# Side-chain substitutions in a nanobody directed at ribosomal protein bL21

The target is the bacterial large ribosomal subunit protein bL21: MYAVIGLNGHQYIVTEGDSITVDSLDVEEGKKLEIKEVLSIFDEKGESVTVGAPYLTKASVVCDVVAHQKGDKIRITKFKRKNRYERTIGFRPQQTVLHIKKINA

The starting nanobody, numbered sequentially along its chain, is: QVKLQESGGGLVQPGGSLRLSCASSVPNFFTYVMGWYRQAPGKQRELVAGISVLGDTKYADSVKGRFTISRDDAKNTVFLQMNSLTTEDTAVYYCNAYQIVNGRRPEYWGQGTQVTVSS

Folding the sequences together gives this model.
């Protein structure tokens, strides 16, 4: 069983047991997160498809927060708080790793 | 580039055991879902066992109770303990790793290790 979920303005196709890395979330490692933005649910063959308008209000996806990490290094110019300047430096975007525990249809 | 290397395959008699290992050089190994697949001659590659980043396991029905997948994140290694082998288990066994990042699904396969079960 697969679900299309919305999170942080992005959409993901997931099944139970997947690991997804997303833009950082303010949730502690080891805690659960319930994603209620479920756009559709379908089986592996696509024979049973349920599509929300826009969301399936009785569906959710339960995730475990595995880790917070920095992504691949990119080069940007950024101003820090307390009047520090970082001209052209490597920047690594903050990310959260989620484990897809359960799809509630 | 080669990120996964299997070992431990070989020839064994029915009822015997083998332990497969898959050494990984993928960065942040603990963030990858790991799996063992097999492909026998003339058949499609099939999932044998999978293990999530939090240690949840799944098995093909044909191997339940006989095979055990495990992972050691400190050593970047995944294992498959195969017991009570039958001739139907003869195949090339492949290690797999994947995750989903920023709309991408990086996925790696090993080169495979041959397992042959024959009397």
């Amino acid at each position: 069983m697969y679900a299309v979920i919305g999170l942080n303005g992005h959409q993901y196709i997931v099944t139970e047991g997947d690991s997804i890395t997303v833009d950082s979330l303010d949730v502690e490692e080891g805690k659960k997160l319930e994603i209620k933005e479920v756009l559709s649910i379908f089986d592996e063959k696509g024979e049973s498809v349920t599509v929300g308008a826009p969301y399936l209000t009785k569906a959710s996806v339960v995730c475990d927060v595995v880790a917070h990490q920095k992504g691949d290094k990119i080069r940007i110019t950024k101003f820090k708080r307390k009047n520090r300047y970082e001209r052209t430096i490597g920047f690594r975007p903050q990310q959260t790793v989620l484990h897809i525990k359960k799809i509630n249809a | 580039q080669v990120k996964l290397q299997e070992s431990g395959g070989g020839l064994v008699q029915p009822g015997g055991s083998l332990r497969l290992s898959c050494a990984s050089s993928v960065p942040n190994f603990f963030t990858y879902v790991m799996g063992w697949y097999r492909q026998a001659p003339g058949k499609q590659r099939e999932l044998v066992a999978g293990i999530s980043v939090l240690g949840d396991t799944k098995y093909a029905d044909s191997v339940k109770g006989r095979f055990t997948i495990s992972r050691d994140d400190a050593k970047n290694t995944v294992f498959l303990q195969m017991n009570s082998l039958t001739t139907e288990d003869t195949a090339v066994y492949y290690c797999n790793a994947y995750q989903i990042v920023n709309g991408r699904r990086p996925e790696y396969w090993g080169q495979g290790t041959q397992v042959t079960v024959s009397s």

All structures and binding effects described here are computed predictions, not measurements.

## 1. Val53 to Met and Val101 to Leu

The first candidate enlarges two nanobody valines. Val53 in CDR2 rests against the target's Ser19, Val66 and His99, and Val101 in CDR3 against its Thr21. The pair is predicted to be very harmful, and no reliable binding pose emerges. A longer side chain may crowd either site, so the starting design remains the parent, the best design so far.

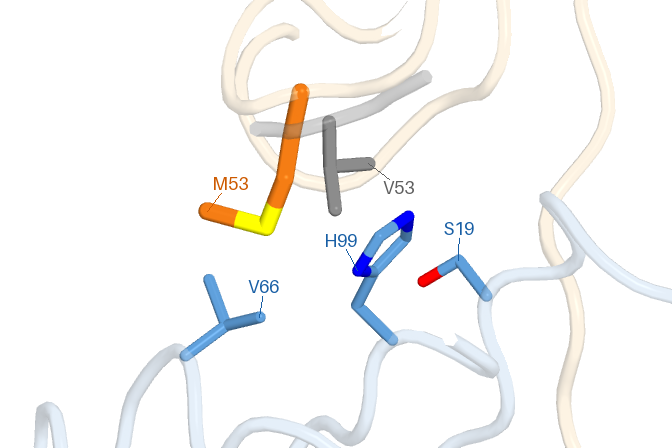
Val53 to Met, overlaid on the parent's pose near target Ser19, Val66 and His99, with the old side chain gray, the new one orange and target residues blue. Dashes in these pictures mark polar contacts in a single prediction; the text goes by what most predictions agree on, which may be fewer bonds.

## 2. Phe30 to Met and Ser52 to Gly

Phe30 in CDR1 lies against the target's Val66 and Ala67, while Ser52 in CDR2 contacts its Gly17 and hydrogen-bonds to its His99. Together the substitutions are predicted to do severe harm. The complex becomes uncertain, perhaps because both an aromatic ring and a hydrogen-bonding hydroxyl are removed.

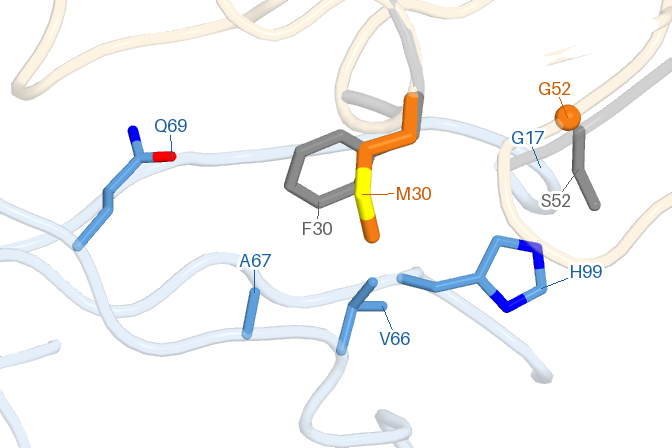
Ser52 to Gly and Phe30 to Met, with target Gly17, Val66, Ala67 and His99.

## 3. Thr31 to Met and Val101 to Arg

Thr31 in CDR1 makes a backbone hydrogen bond to the target's Ser19 and touches its Val97, and Val101 meets target Thr21. The prediction for this candidate is strongly harmful, with no dependable pose. Both sites trade a short, branched side chain for a long one, which may be hard to accommodate close to the target's strands.

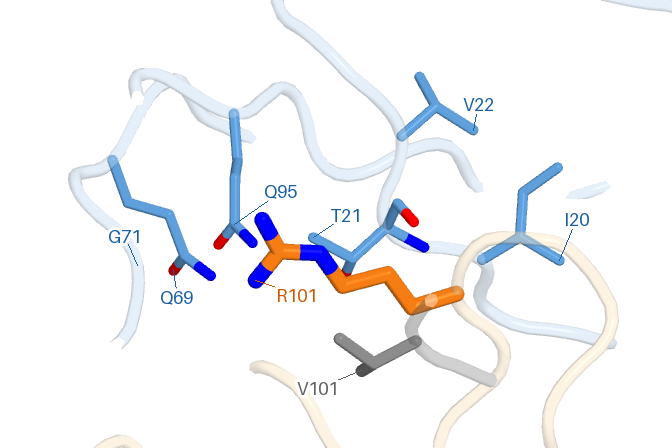
Val101 to Arg, overlaid on the parent's pose near target Ile20, Thr21 and Gln95.

## 4. Val53 to Asn and Asp56 to Gln

Within CDR2, Val53 contacts the target's Ser19, Val66 and His99, and Asp56 forms a salt bridge with its Lys101. Changing both is predicted to be highly harmful, and the nanobody cannot be placed with confidence. Asparagine brings a polar amide to a partly nonpolar site, and glutamine lacks the charge for a salt bridge. Either could contribute.

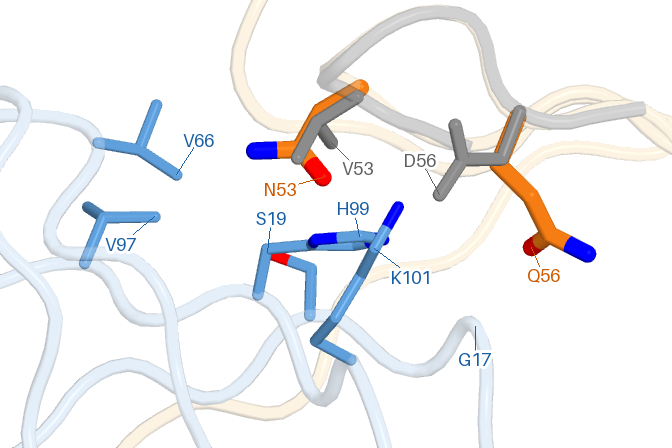
Asp56 to Gln and Val53 to Asn, overlaid on the parent's pose near target Ser19, Val66, His99 and Lys101.

## 5. Phe30 to Met

Here only Phe30 changes, giving up the ring that lies on the target's Val66 and Ala67. The substitution is predicted to be harmful, though less so than when paired with Gly52. The pose is again unreliable. In this parent, flexible methionine may be a poor stand-in for the flat ring.

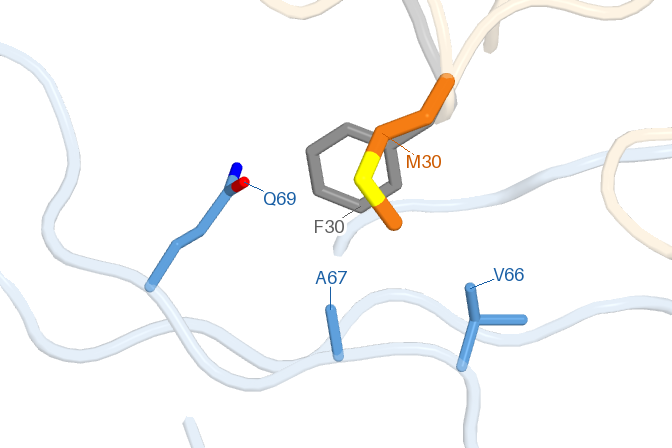
Phe30 to Met beside target Val66, Ala67 and Gln69.

## 6. Thr31 to Ser and Tyr98 to Asp

Thr31 touches the target's Val97 and bonds through its backbone to target Ser19, while Tyr98 in CDR3 hydrogen-bonds to target Asp18. This combination is predicted to be very harmful and yields no credible complex. Repulsion between the new aspartate and Asp18 is a plausible cause, although the serine is not tested separately.

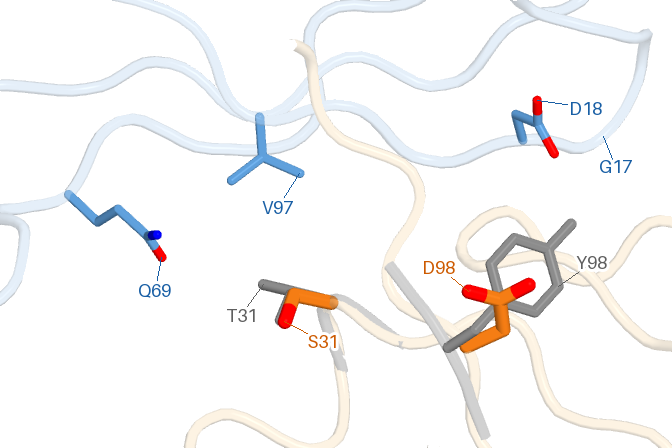
Thr31 to Ser and Tyr98 to Asp, overlaid on the parent's pose near target Asp18 and Val97.

## 7. Leu54 to Phe

Leu54 in CDR2 sits against the target's Asp64, Val66 and His99. Phenylalanine here is predicted to be harmless but no improvement, so the parent stays. The ring keeps the same neighbours, suggesting room for a larger hydrophobic group. Elsewhere, nanobody Asn28 gains a hydrogen bond to target Gln69 and nanobody Asn102 reaches target His10, while Asp56 loses its salt bridge to target Lys101. These changes may offset one another.

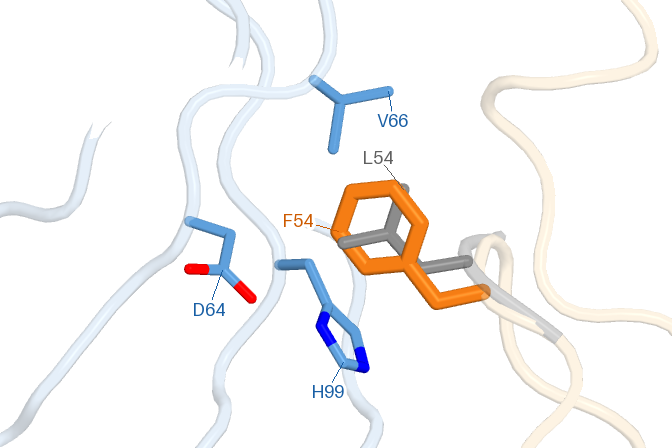
Leu54 to Phe against target Asp64, Val66 and His99.

## 8. Phe30 to Ser and Tyr98 to His

This candidate replaces Phe30, which covers the target's Val66 and Ala67, and Tyr98, which hydrogen-bonds to its Asp18. The predicted harm is large, and the binding mode is left unresolved. Serine offers little nonpolar surface, and histidine may be too short to reproduce the tyrosine's bond.

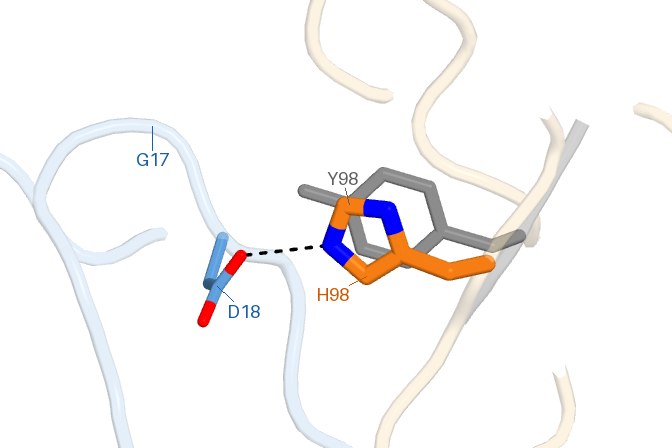
Tyr98 to His near target Gly17 and Asp18.

## 9. Thr31 to Pro

Thr31, with its backbone bond to the target's Ser19 and its contact with target Val97, now changes alone. Proline is predicted to be helpful, and this candidate becomes the parent. Both interactions persist, so the contacts do not explain the gain. The threonine hydroxyl appears dispensable, and because proline has no backbone NH, the bond presumably uses its carbonyl.

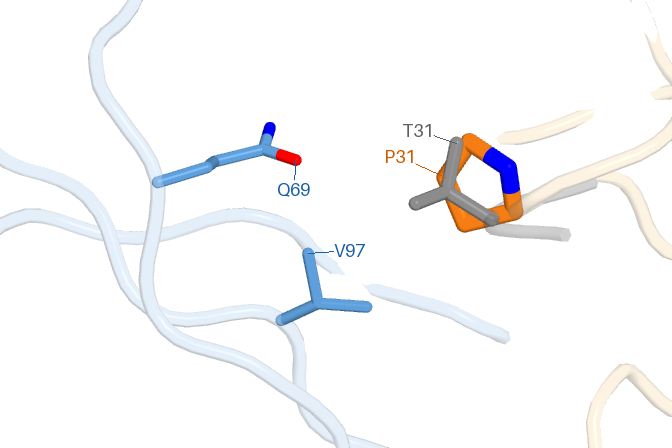
Thr31 to Pro beside target Gln69 and Val97.

## 10. Ser52 to Asn and Val101 to Ser

In the Pro31 parent, Ser52 touches the target's Gly17 and hydrogen-bonds to its His99, and Val101 leans on its Thr21. The two substitutions are predicted to be severely harmful, leaving no trustworthy pose. Asparagine may be too bulky for the serine's place, or Ser101 may cover Thr21 poorly.

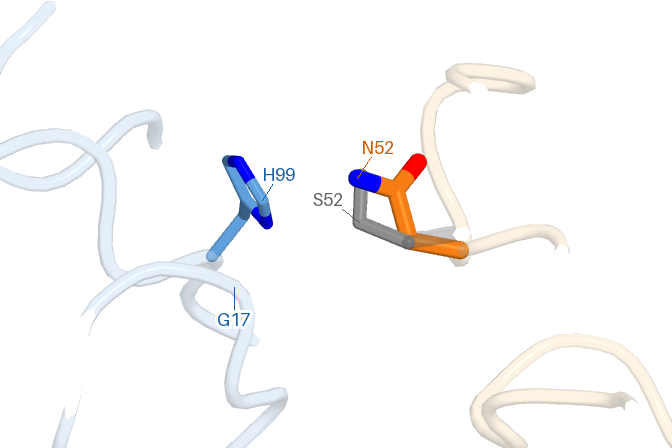
Ser52 to Asn between target Gly17 and His99.

## 11. Leu54 to Phe and Asn102 to His

Leu54 contacts the target's Asp64, Val66 and His99, whereas Asn102 in CDR3 only grazes its Thr21 and Gln95. Prediction marks the pair as very harmful, with no well-defined complex. Phe54 was tolerated earlier, which casts suspicion on the histidine, but that test preceded Pro31 and cannot settle the matter.

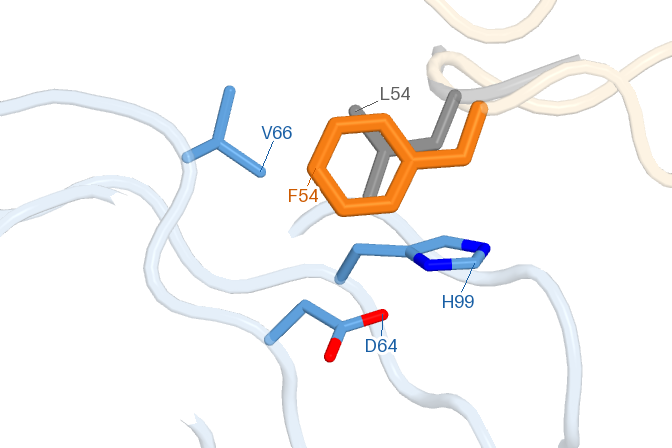
Leu54 to Phe with target Asp64, Val66 and His99.

## 12. Ile100 to Thr

Ile100 in CDR3 packs against the target's Asp18 and Ile20, and its main chain hydrogen-bonds to that of target Ser19 and Thr21, much as neighbouring β-strands do. Threonine is predicted to be strongly harmful in this parent, and the pose becomes doubtful. It keeps the β-branch but has less nonpolar surface, which this version of the interface may need.

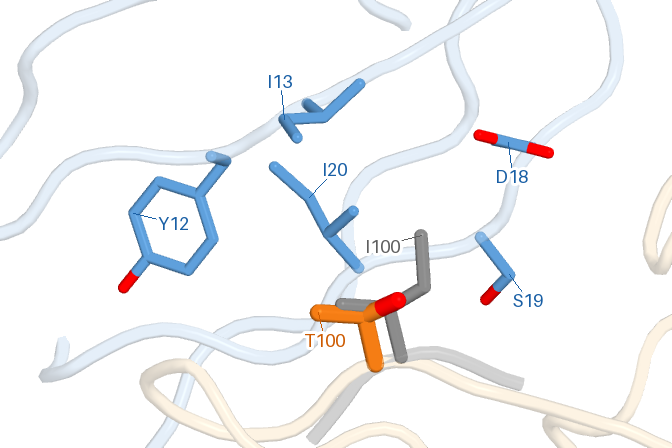
Ile100 to Thr alongside target Asp18, Ser19 and Ile20.

## 13. Asn102 to Asp

Asn102 makes only glancing contact with the target's Thr21 and Gln95. Adding a negative charge here is predicted to be harmless, without benefit, and is not carried forward. Asp102 just brushes Thr21. A side chain of similar shape at the edge of the interface probably disturbs little.

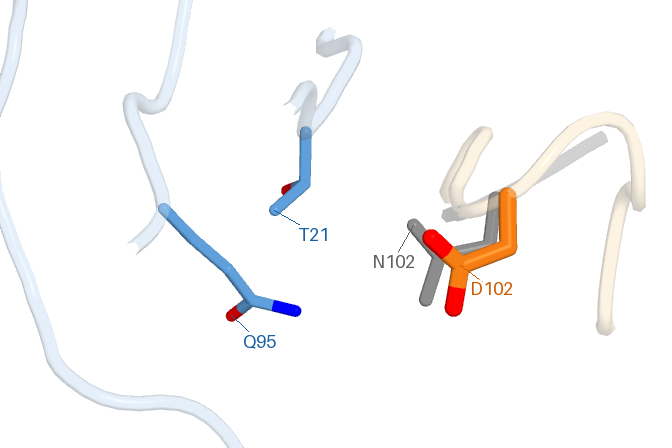
Asn102 to Asp near target Thr21 and Gln95.

## 14. Pro31 to Ala and Leu54 to Ile

Pro31 bonds through its backbone to the target's Ser19 and touches its Val97, while Leu54 meets its Asp64, Val66 and His99. This pair is predicted to be helpful, and the candidate takes over as parent.

Ala31 preserves the proline's interactions, and Ile54 keeps Asp64 and His99 but leaves Val66. Nanobody Val53 now packs against target Ser19 and Val66, Phe30 moves off Val66, and Ser52 loses its Gly17 packing and His99 bond. CDR2 may be settling into a better fit, but neither substitution can be credited alone.

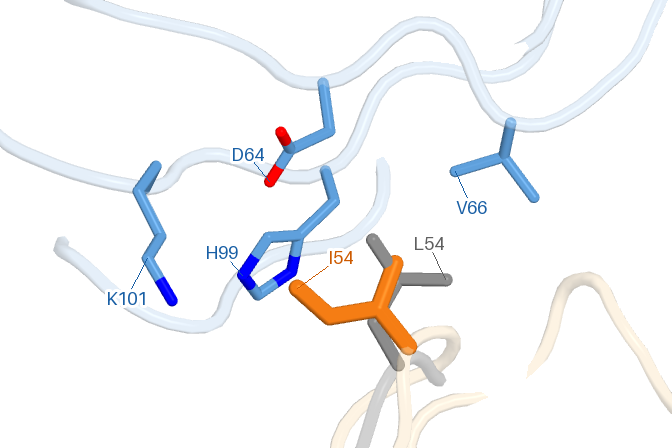
Leu54 to Ile among target Asp64, Val66, His99 and Lys101.

## 15. Ser52 to Asp and Asp56 to His

Ser52 now lies only lightly against the target's Gly17 and His99, while Asp56 pairs with its Lys101. Moving the acidic group in this way is predicted to be highly harmful, and no convincing pose is found. Histidine cannot reproduce the salt bridge, and a carboxylate at position 52 may be poorly solvated against the target.

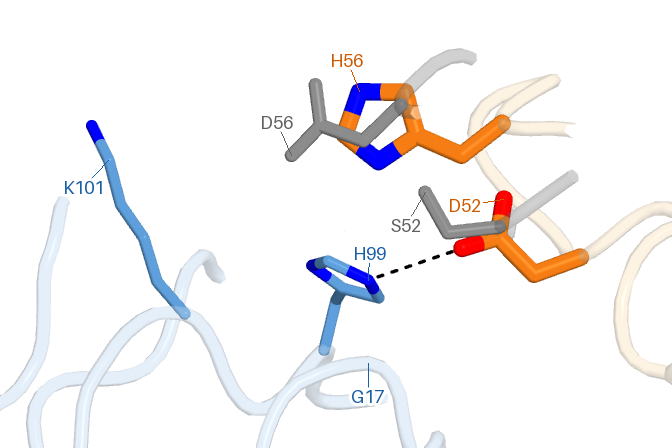
Ser52 to Asp and Asp56 to His, with target Gly17, His99 and Lys101.

## 16. Phe30 to Met and Ile100 to Thr

In the current parent, Phe30 rests on the target's Ala67 and Val97. Ile100 contacts its Asp18 and Ile20 and pairs with the backbone of its Ser19 and Thr21. Although each substitution hurt an earlier parent, together they are predicted to be helpful, and both are kept.

Met30 only skims target Ala67 and Gln69. Thr100 retains the backbone pairing and the Ile20 contact, while nanobody Tyr98 now packs against Asp18. Nanobody Asn28 and Asn102 gain hydrogen bonds to target Gln69 and Gln95, respectively. The slimmer side chains may let the loops resettle, though the reversal could reflect either their combination or the presence of Ala31 and Ile54.

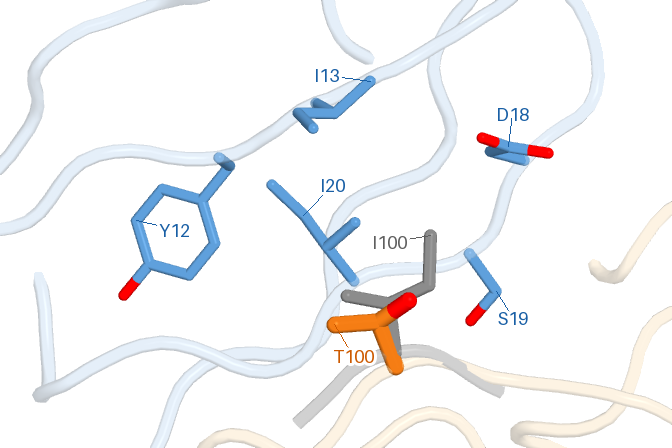
Ile100 to Thr next to target Asp18, Ser19 and Ile20.

## 17. Val101 to Gln

Val101 sits on the target's Thr21, directly after the backbone pairing at position 100. A harmful effect is predicted for glutamine. It still contacts Thr21, to which nanobody Gln99 adds a hydrogen bond, but Tyr98 no longer packs against target Asp18 and Asn102 loses its bond to target Gln95. Valine's compact β-branch may hold CDR3 in a more suitable shape.

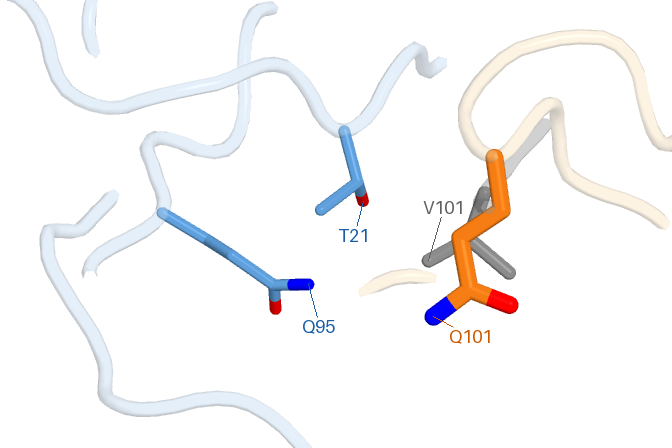
Val101 to Gln by target Thr21 and Gln95.

## 18. Asn28 to Leu and Asp56 to Asn

Asn28 in CDR1 hydrogen-bonds to the target's Gln69, and Asp56 forms the salt bridge with its Lys101. The candidate is predicted to be very harmful and has no secure pose. Leucine's side chain cannot hydrogen-bond and asparagine is uncharged, so both polar interactions are probably compromised.

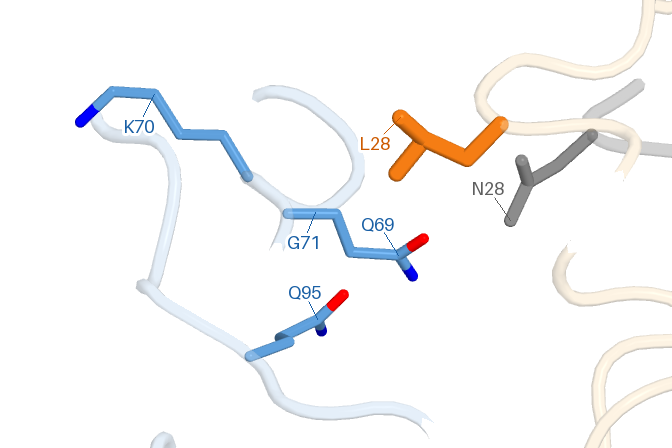
Asn28 to Leu near target Gln69, Lys70 and Gln95.

## What the predictions favor against bL21

The best design is candidate 16, which carries Met30, Ala31, Ile54 and Thr100. It has a confidently modelled interface, and its predicted binding is far better than that of the start.

Its sequence is: QVKLQESGGGLVQPGGSLRLSCASSVPNFMAYVMGWYRQAPGKQRELVAGISVIGDTKYADSVKGRFTISRDDAKNTVFLQMNSLTTEDTAVYYCNAYQTVNGRRPEYWGQGTQVTVSS

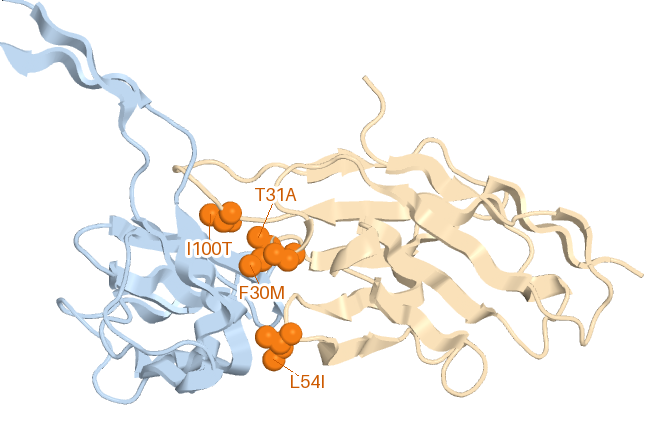
The final complex, with the target pale blue, the nanobody pale orange and side chains that differ from the start as orange spheres.

The predictions favor a binder that lies along the target's strand from Asp18 to Thr21. Nanobody position 100 pairs with the backbone of Ser19 and Thr21 and packs against Ile20, using a β-branched side chain whose best identity depends on its surroundings. Position 31 also bonds to Ser19 through its backbone and suits a compact nonpolar residue, proline or alanine, beside target Val97. Val33 covers target Asp18 and Ser19, and Val101, preferred to glutamine, rests on Thr21.

Around the target's His99, the favored nanobody residues are a small hydrogen-bonding Ser52, whose bond is present in the final model, and hydrophobic Val53 and Ile54. Complementary polar groups complete the site: nanobody Tyr98 and Arg105 engage target Asp18, Asp56 pairs with target Lys101, and Asn28 and Asn102 bond to target Gln69 and Gln95.

The predictions argue against longer or polar side chains at 101, and against replacing Ser52, Val53, Asp56, Tyr98 or Asn28, although those five were changed only in pairs and their individual importance is uncertain. Positions 30 and 100 are best judged together and in the current parent, since substitutions predicted to be harmful in one setting can be helpful in another.